# A nanobody against a VRR-NUC domain protein

Our target was a VRR-NUC domain-containing protein from a marine sediment metagenome.

Target sequence: MVKGGNGSRKRKGDRFELAVVKDQERIGRWAAKLRQGGGEVVDIIAVERCGDGMCTLHSHVSHVFLIQAKVGGYMNPVERERLVMEAQAIAATPLMAWKDKGIQYKDIS

The site centred on strands carrying E48, H63, F65, T93, L95 and Y105. Nearby loops supplied R29, M54, L57 and A91, giving the surface a mix of charged and nonpolar groups.

Starting nanobody: QLQLVESGGGLVQAGGSMRLSCAASRNSDIYLYGWHRQAPGKQRELVAKIRYDFPVYADSVKGRFTISRDNTKNTVYLQMNSLKVEDTAVYYCAAKTVGTTRTYWGQGTQVTVSS

Folding the sequences together gives this model.
Amino acid sequence: MVKGGNGSRKRKGDRFELAVVKDQERIGRWAAKLRQGGGEVVDIIAVERCGDGMCTLHSHVSHVFLIQAKVGGYMNPVERERLVMEAQAIAATPLMAWKDKGIQYKDIS
Amino acid sequence: QLQLVESGGGLVQAGGSMRLSCAASRNSDIYLYGWHRQAPGKQRELVAKIRYDFPVYADSVKGRFTISRDNTKNTVYLQMNSLKVEDTAVYYCAAKTVGTTRTYWGQGTQVTVSS
């Protein structure tokens, strides 16, 4: 039994979050799903390692993405603004991920 | 698939100014633009990059160069002031998109600073 019972919408969301992590790893990024206590609007953190000349300006951070996974592709305005604020606070890029013939991403900043 | 086209290069006297432009071929998921340059006999180096409104500059150009972007035109700019002979190089536009780790490069534009 999947944790917490048989809520199909919750289970679909949890499975999609894991799919997003795997897709980010396929793309070539380090990625992890965050736990509930780690941020209500941020589901996944991904880090793009520097693979070319874009990180030679004395910056130690390649690039960080903060991702909210929304299977249906909708994020209400409050969630959107919070994700943007969290990303801005650490100079990360806020993404929505959704499913439409595969995993799609949108920079929502 | 994403194409970047630089313009605005040319010949300028030391102490002068020049503005480079880089137009992206599509309305895309670009999260990072960079300007690189390569002088004769040297390795290509990152001059400036911009993520949202967070620019970062090489020490050699701080206070003289400004990177900016115009999202409505899918264009990034490099304003170069107080130019020095040492700034002579081919300048390349670069971009990264959210969907891949690939860096997209323009063909470059020559900047020549004469004394």

We number each chain sequentially, without an antibody numbering scheme. Every structure and outcome here was predicted by a model, and none was measured. Each trial mutated the working design, the best binder so far, and was compared with it.

## The CDRs over the target's strands

Let's begin in CDR1, where Y31L left predicted binding about the same. The tyrosine had hydrogen-bonded to target E48 and rested against H63, F65 and T93. Leucine kept only F65, suggesting that some nonpolar contact was enough, though new hydrogen bonds elsewhere may have compensated.

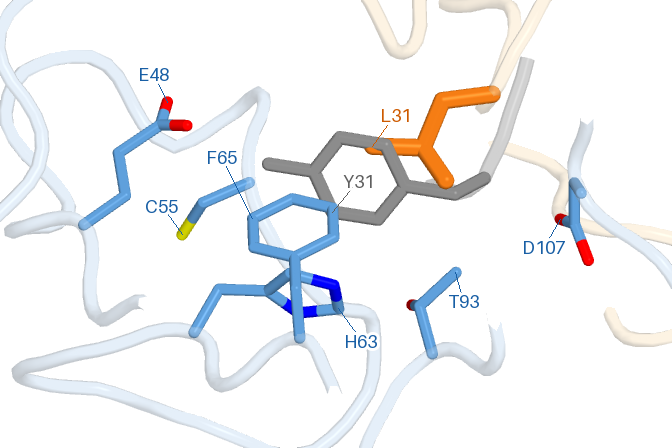
Y31L, with the old side chain gray, the new one orange, and target E48, H63, F65 and T93 blue. Dashes in these pictures mark polar contacts in a single prediction; only those that persist from model to model count as bonds in the text.

Trial 2 paired Y52R in CDR2 with A94I in CDR3 and was predicted to bind about as well. Arginine still touched target S109 but gave up T93 and P94, while isoleucine met target M54 as alanine had. Two other binder residues left that methionine, so the added bulk brought no evident gain.

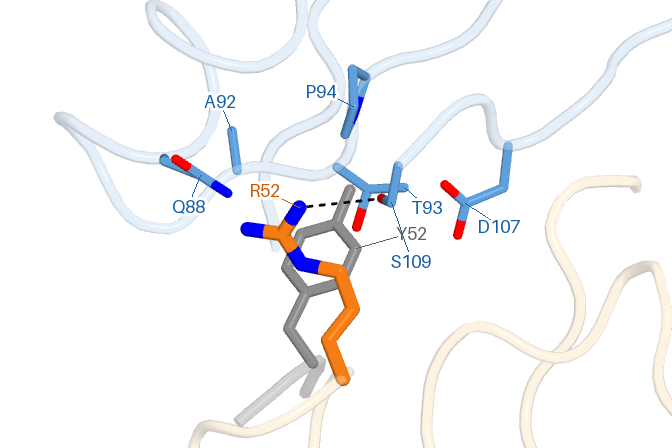
Y52R beside target T93, P94 and S109.

With V98E in CDR3, trial 3 was predicted to bind worse. Valine had lain against target F65 and L95, and the variant could not be placed reliably. A carboxylate probably fitted poorly among those nonpolar side chains.

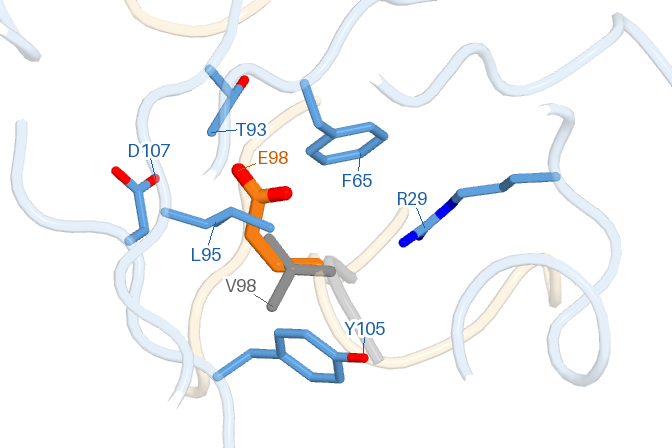
V98E, overlaid on the earlier pose, with target R29, F65 and L95.

Trial 4 combined Y52H in CDR2 with T101F in CDR3, and predicted binding held level. Histidine hydrogen-bonded to target T93 and S109. Phenylalanine kept target I27 and exchanged G28 and E48 for G51, apparently an even trade overall.

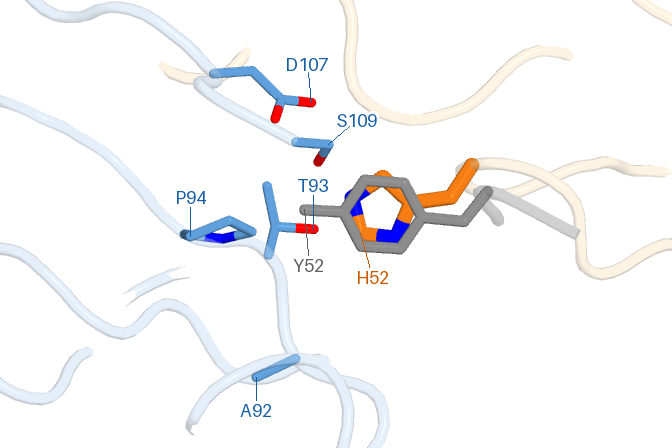
Y52H near target T93, P94 and S109.

K49I, in CDR2, made little difference to predicted binding in trial 5. Lysine had hydrogen-bonded to the backbone of target M54 and leaned on L57, whereas isoleucine only grazed them. A new salt bridge between binder K96 and target D52 may have offset the loss.

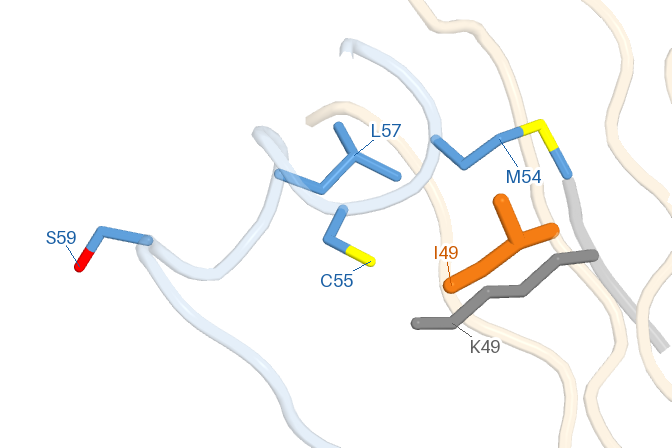
K49I alongside target M54 and L57.

Back in CDR3, trial 6 made V98T, which was predicted to bind similarly. Threonine kept the backbone hydrogen bond to target R29 and the contact with L95, but lost F65. Being uncharged and shaped like valine, it presumably fitted where glutamate had not. The starting sequence remained our working design.

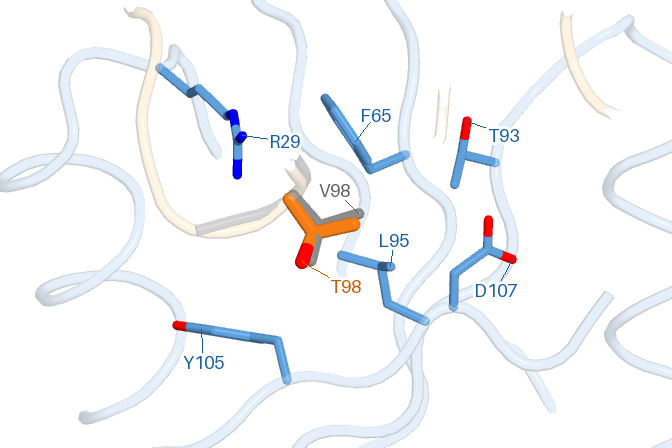
V98T among target R29, F65 and L95.

## CDR2, CDR3 and the flanks of the site

Trial 7 joined R51W in CDR2 with G99Y in CDR3, and the pair was predicted to bind better. Arginine had engaged target H63 and A91; tryptophan covered A91 and A92 and hydrogen-bonded to T93. Where glycine had made almost no contact, tyrosine lay against target Y105 and hydrogen-bonded to its backbone. Either ring could have supplied the gain, and both mutations entered the working design.

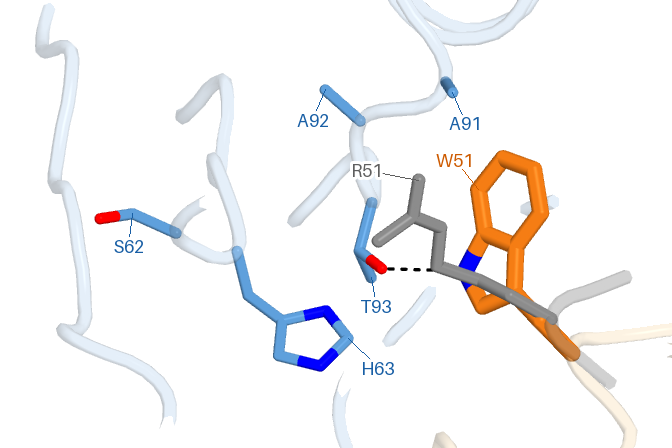
R51W facing target H63, A91, A92 and T93.

In trial 8, the CDR2 mutation V56L left predicted binding essentially unchanged. Leucine lost valine's contact with target L57, and binder L46 lost its own, suggesting that neither was crucial.

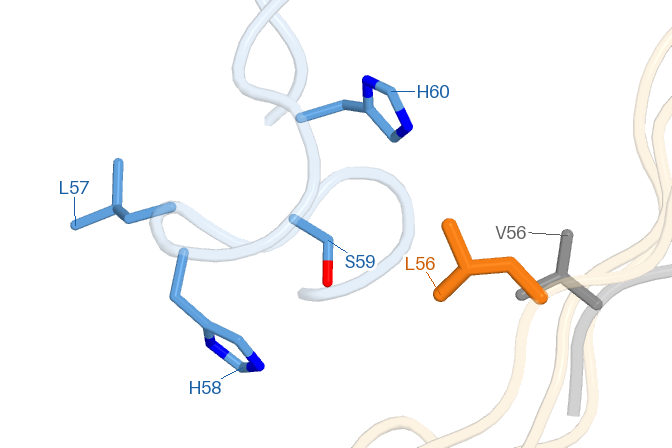
V56L near target L57, H58 and S59.

Trial 9 put Y31R into CDR1, with comparable predicted binding. Arginine preserved the packing against target H63 and F65 and formed a salt bridge with E48. It also approached the positive charge of target R29, so attraction and repulsion may have cancelled.

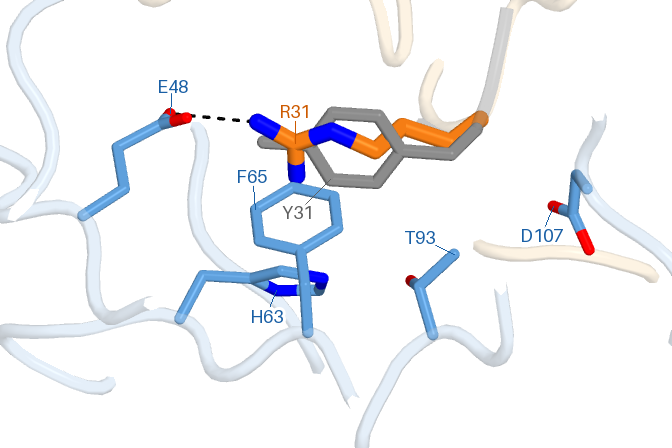
Y31R with target E48, H63 and F65.

Two CDR3 mutations, T101P and T103E, made up trial 10, which was predicted to bind far worse. Binder T101 had touched target I27, G28 and E48, and binder T103 had hydrogen-bonded to target D52. No dependable pose emerged. Proline may have distorted the loop, or glutamate may have been repelled by the acidic target residues; we could not separate the two.

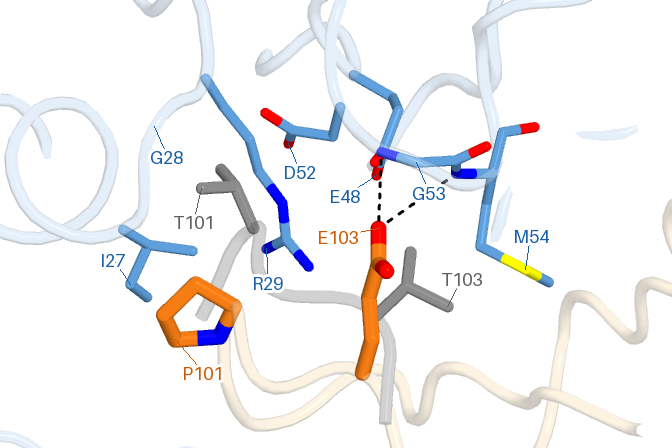
T101P and T103E beside target I27, G28, E48 and D52.

Trial 11 changed CDR3 by K96Y alone and was predicted to bind far worse. Lysine had formed a salt bridge with target E48 while lying along M54. The variant's placement was uncertain, but a bulky neutral ring could not have supplied that charge pairing, which plausibly explained the drop.

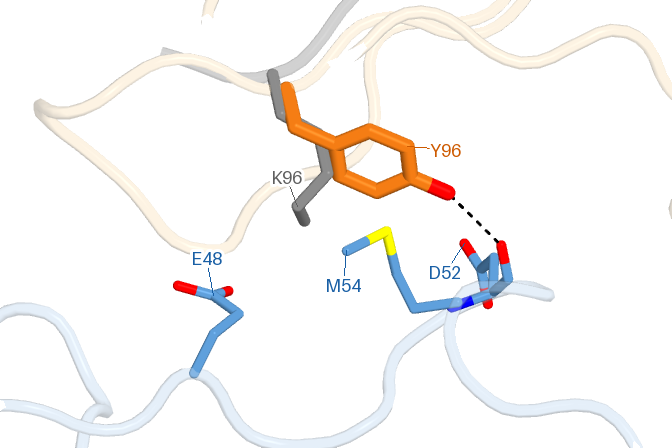
K96Y with target E48, D52 and M54.

## CDR1 and CDR2 around target H63 and A91

Trial 12 returned to CDR2 with W51F, which was predicted to bind better. Phenylalanine gave up the hydrogen bond to target T93, kept A91 and A92, and added H63. Binder Y52 now hydrogen-bonded to T93, and binder D29 gained a salt bridge with target K106. The smaller ring seemed to fit this patch more comfortably, and F51 was carried forward.

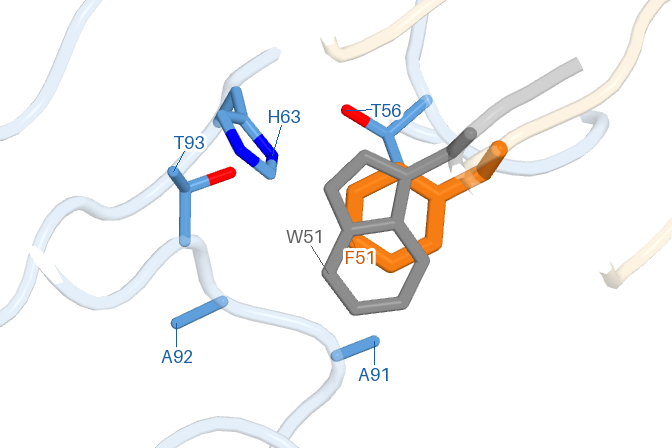
W51F among target H63, A91, A92 and T93.

Next door in CDR2, Y52D was predicted to bind worse in trial 13. Tyrosine had contacted target T93, D107 and S109, while aspartate merely brushed Q88. Lost contacts need not have been the cause, since the mutation also put a negative charge in the neighbourhood of target D107.

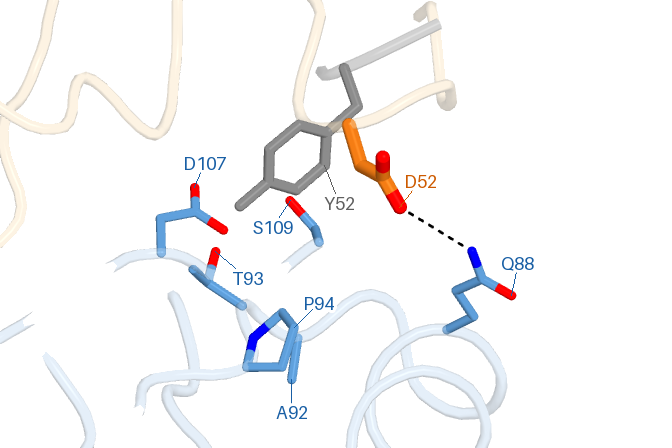
Y52D near target Q88, T93, D107 and S109.

For trial 14, CDR1 received Y31K and Y33L, and predicted binding was far worse. Binder Y31 had rested on target H63 and F65, while binder Y33 had scarcely reached target M54. With two tyrosines replaced and no trustworthy pose, we could not assign the loss to either.

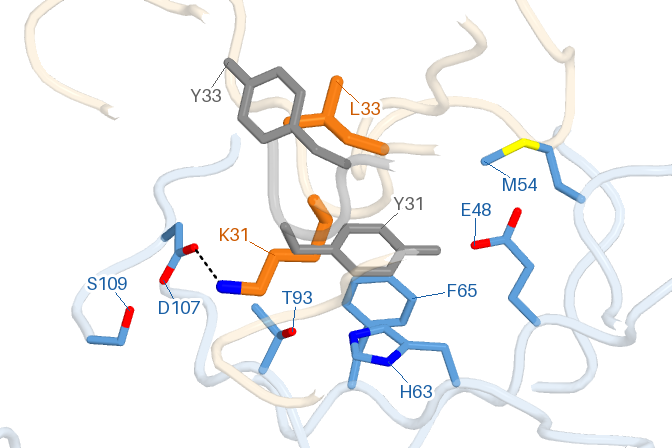
Y31K and Y33L with target M54, H63 and F65.

Y31N, the single CDR1 mutation of trial 15, was predicted to bind far worse. Asparagine hydrogen-bonded to target T93 but left H63 and F65, and binder D29 lost its salt bridge. Leucine and arginine, tolerated in earlier backgrounds, had both reached F65. A short polar side chain apparently could not replace that packing.

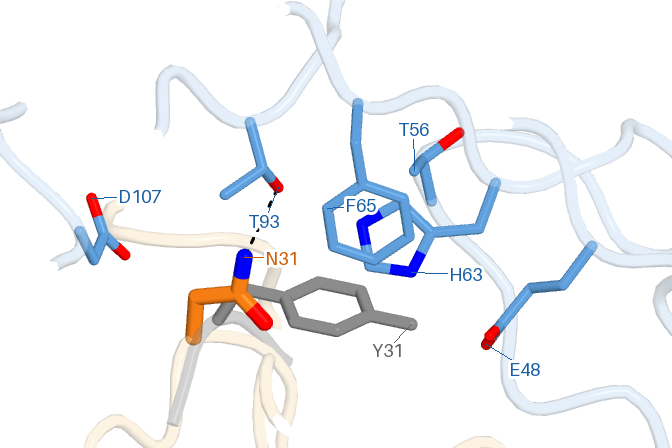
Y31N beside target H63, F65 and T93.

Trial 16 made F51T in CDR2, and the prediction was for worse binding. Threonine held target H63 but lost A91 and A92, and binder Y99 lost its hydrogen bond to target Y105. New contacts elsewhere did not compensate, suggesting that position 51 benefited from a ring spanning the patch.

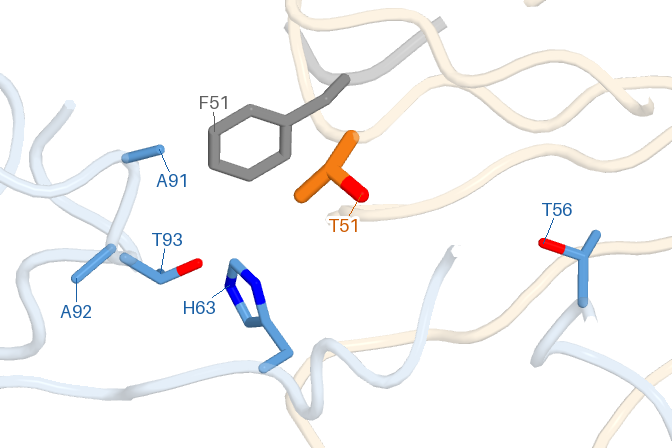
F51T facing target H63, A91 and A92.

In trial 17, G34I in CDR1 was predicted to bind far worse. Glycine had only skimmed target M54, and the variant had no reliable placement, so contacts explained little. Perhaps a branched side chain crowded the methionine or the nanobody's own fold.

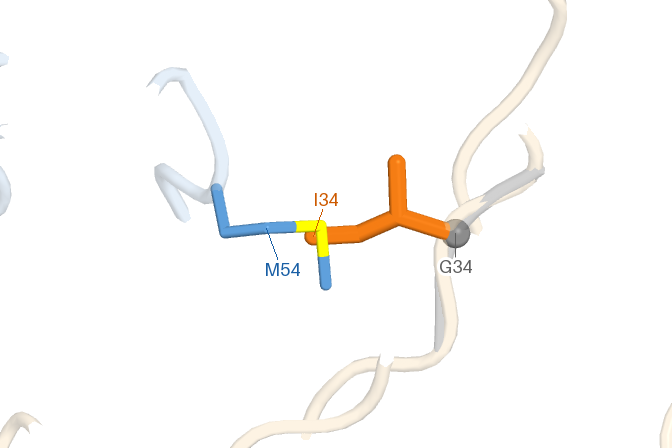
G34I, overlaid on the earlier pose, beside target M54.

Trial 18 introduced Y52G in CDR2 and was predicted to bind better. Glycine surrendered the tyrosine's contacts with target T93 and D107 and hardly reached S109. Elsewhere, binder F54 gained target A91, binder T97 made a backbone hydrogen bond to target R29, and binder V98 traded target F65 for Y105, although binder D29 lost its salt bridge.

Removing the side chain may have let the loops settle differently, without the charge that aspartate had brought. G52 joined the working design.

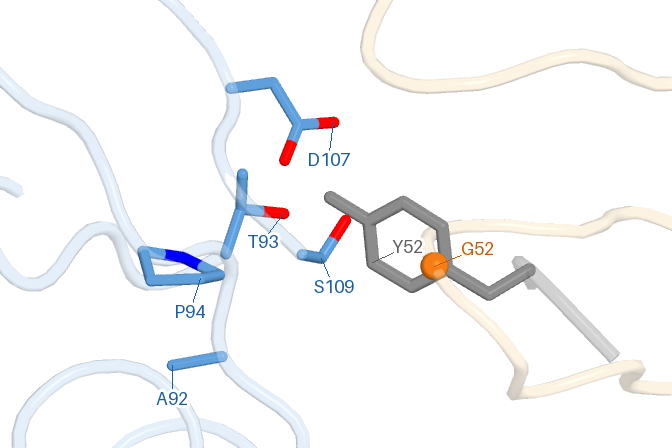
Y52G near target T93, D107 and S109.

P55A in CDR2, trial 19, left predicted binding about where it was. Neither proline nor alanine made lasting contact with the target, and the working design kept its proline.

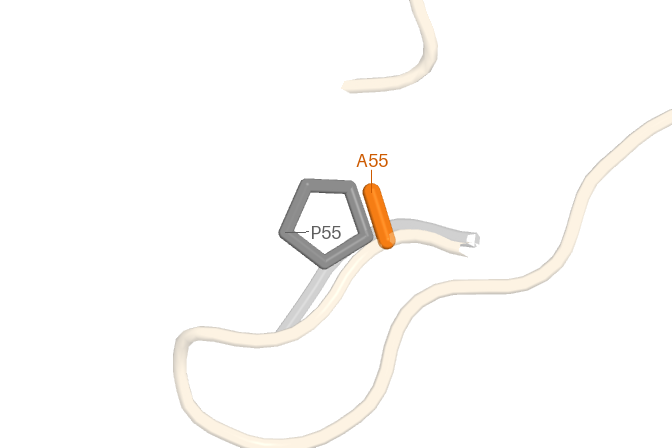
P55A, with no target residue close enough to draw.

## The whole interface

The best design of the series came from trial 18 and differed from the start by R51F, Y52G and G99Y. It was predicted to bind far better than the starting nanobody, with a confidently modelled interface.

Final sequence: QLQLVESGGGLVQAGGSMRLSCAASRNSDIYLYGWHRQAPGKQRELVAKIFGDFPVYADSVKGRFTISRDNTKNTVYLQMNSLKVEDTAVYYCAAKTVYTTRTYWGQGTQVTVSS

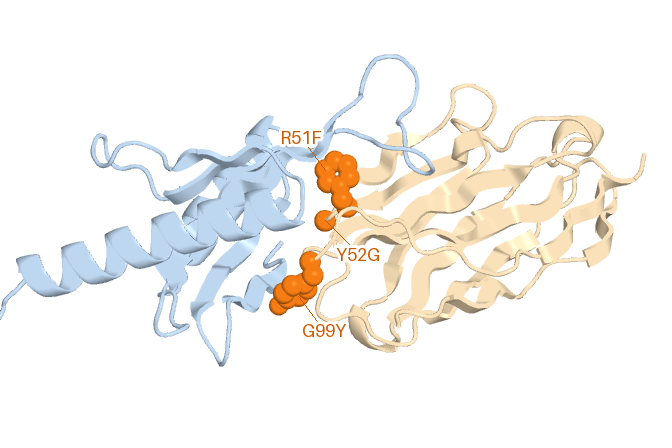
The final complex, with the target pale blue, the binder pale orange, and side chains that differ from the start as orange spheres.

So what did this target want? In CDR1, the predictions favored a side chain at position 31 able to pack against target F65, such as tyrosine, and glycine over isoleucine at 34. In CDR2, they favored phenylalanine at 51, across target H63 and A91, with glycine beside it at 52.

In CDR3, they favored lysine at 96, paired with target E48, and a small uncharged residue at 98 near target L95, while the loop's backbone hydrogen-bonded to target R29. Tyrosine at 99, against target Y105, and threonines at 101 and 103 also belonged to the preferred design, though that evidence came only from paired mutations.

Binder positions 49, 55 and 56 tolerated the changes tried. The predictions argued against acidic residues at 52 and 98, short polar ones at 31 and 51, tyrosine at 96, and proline at 101 combined with glutamate at 103.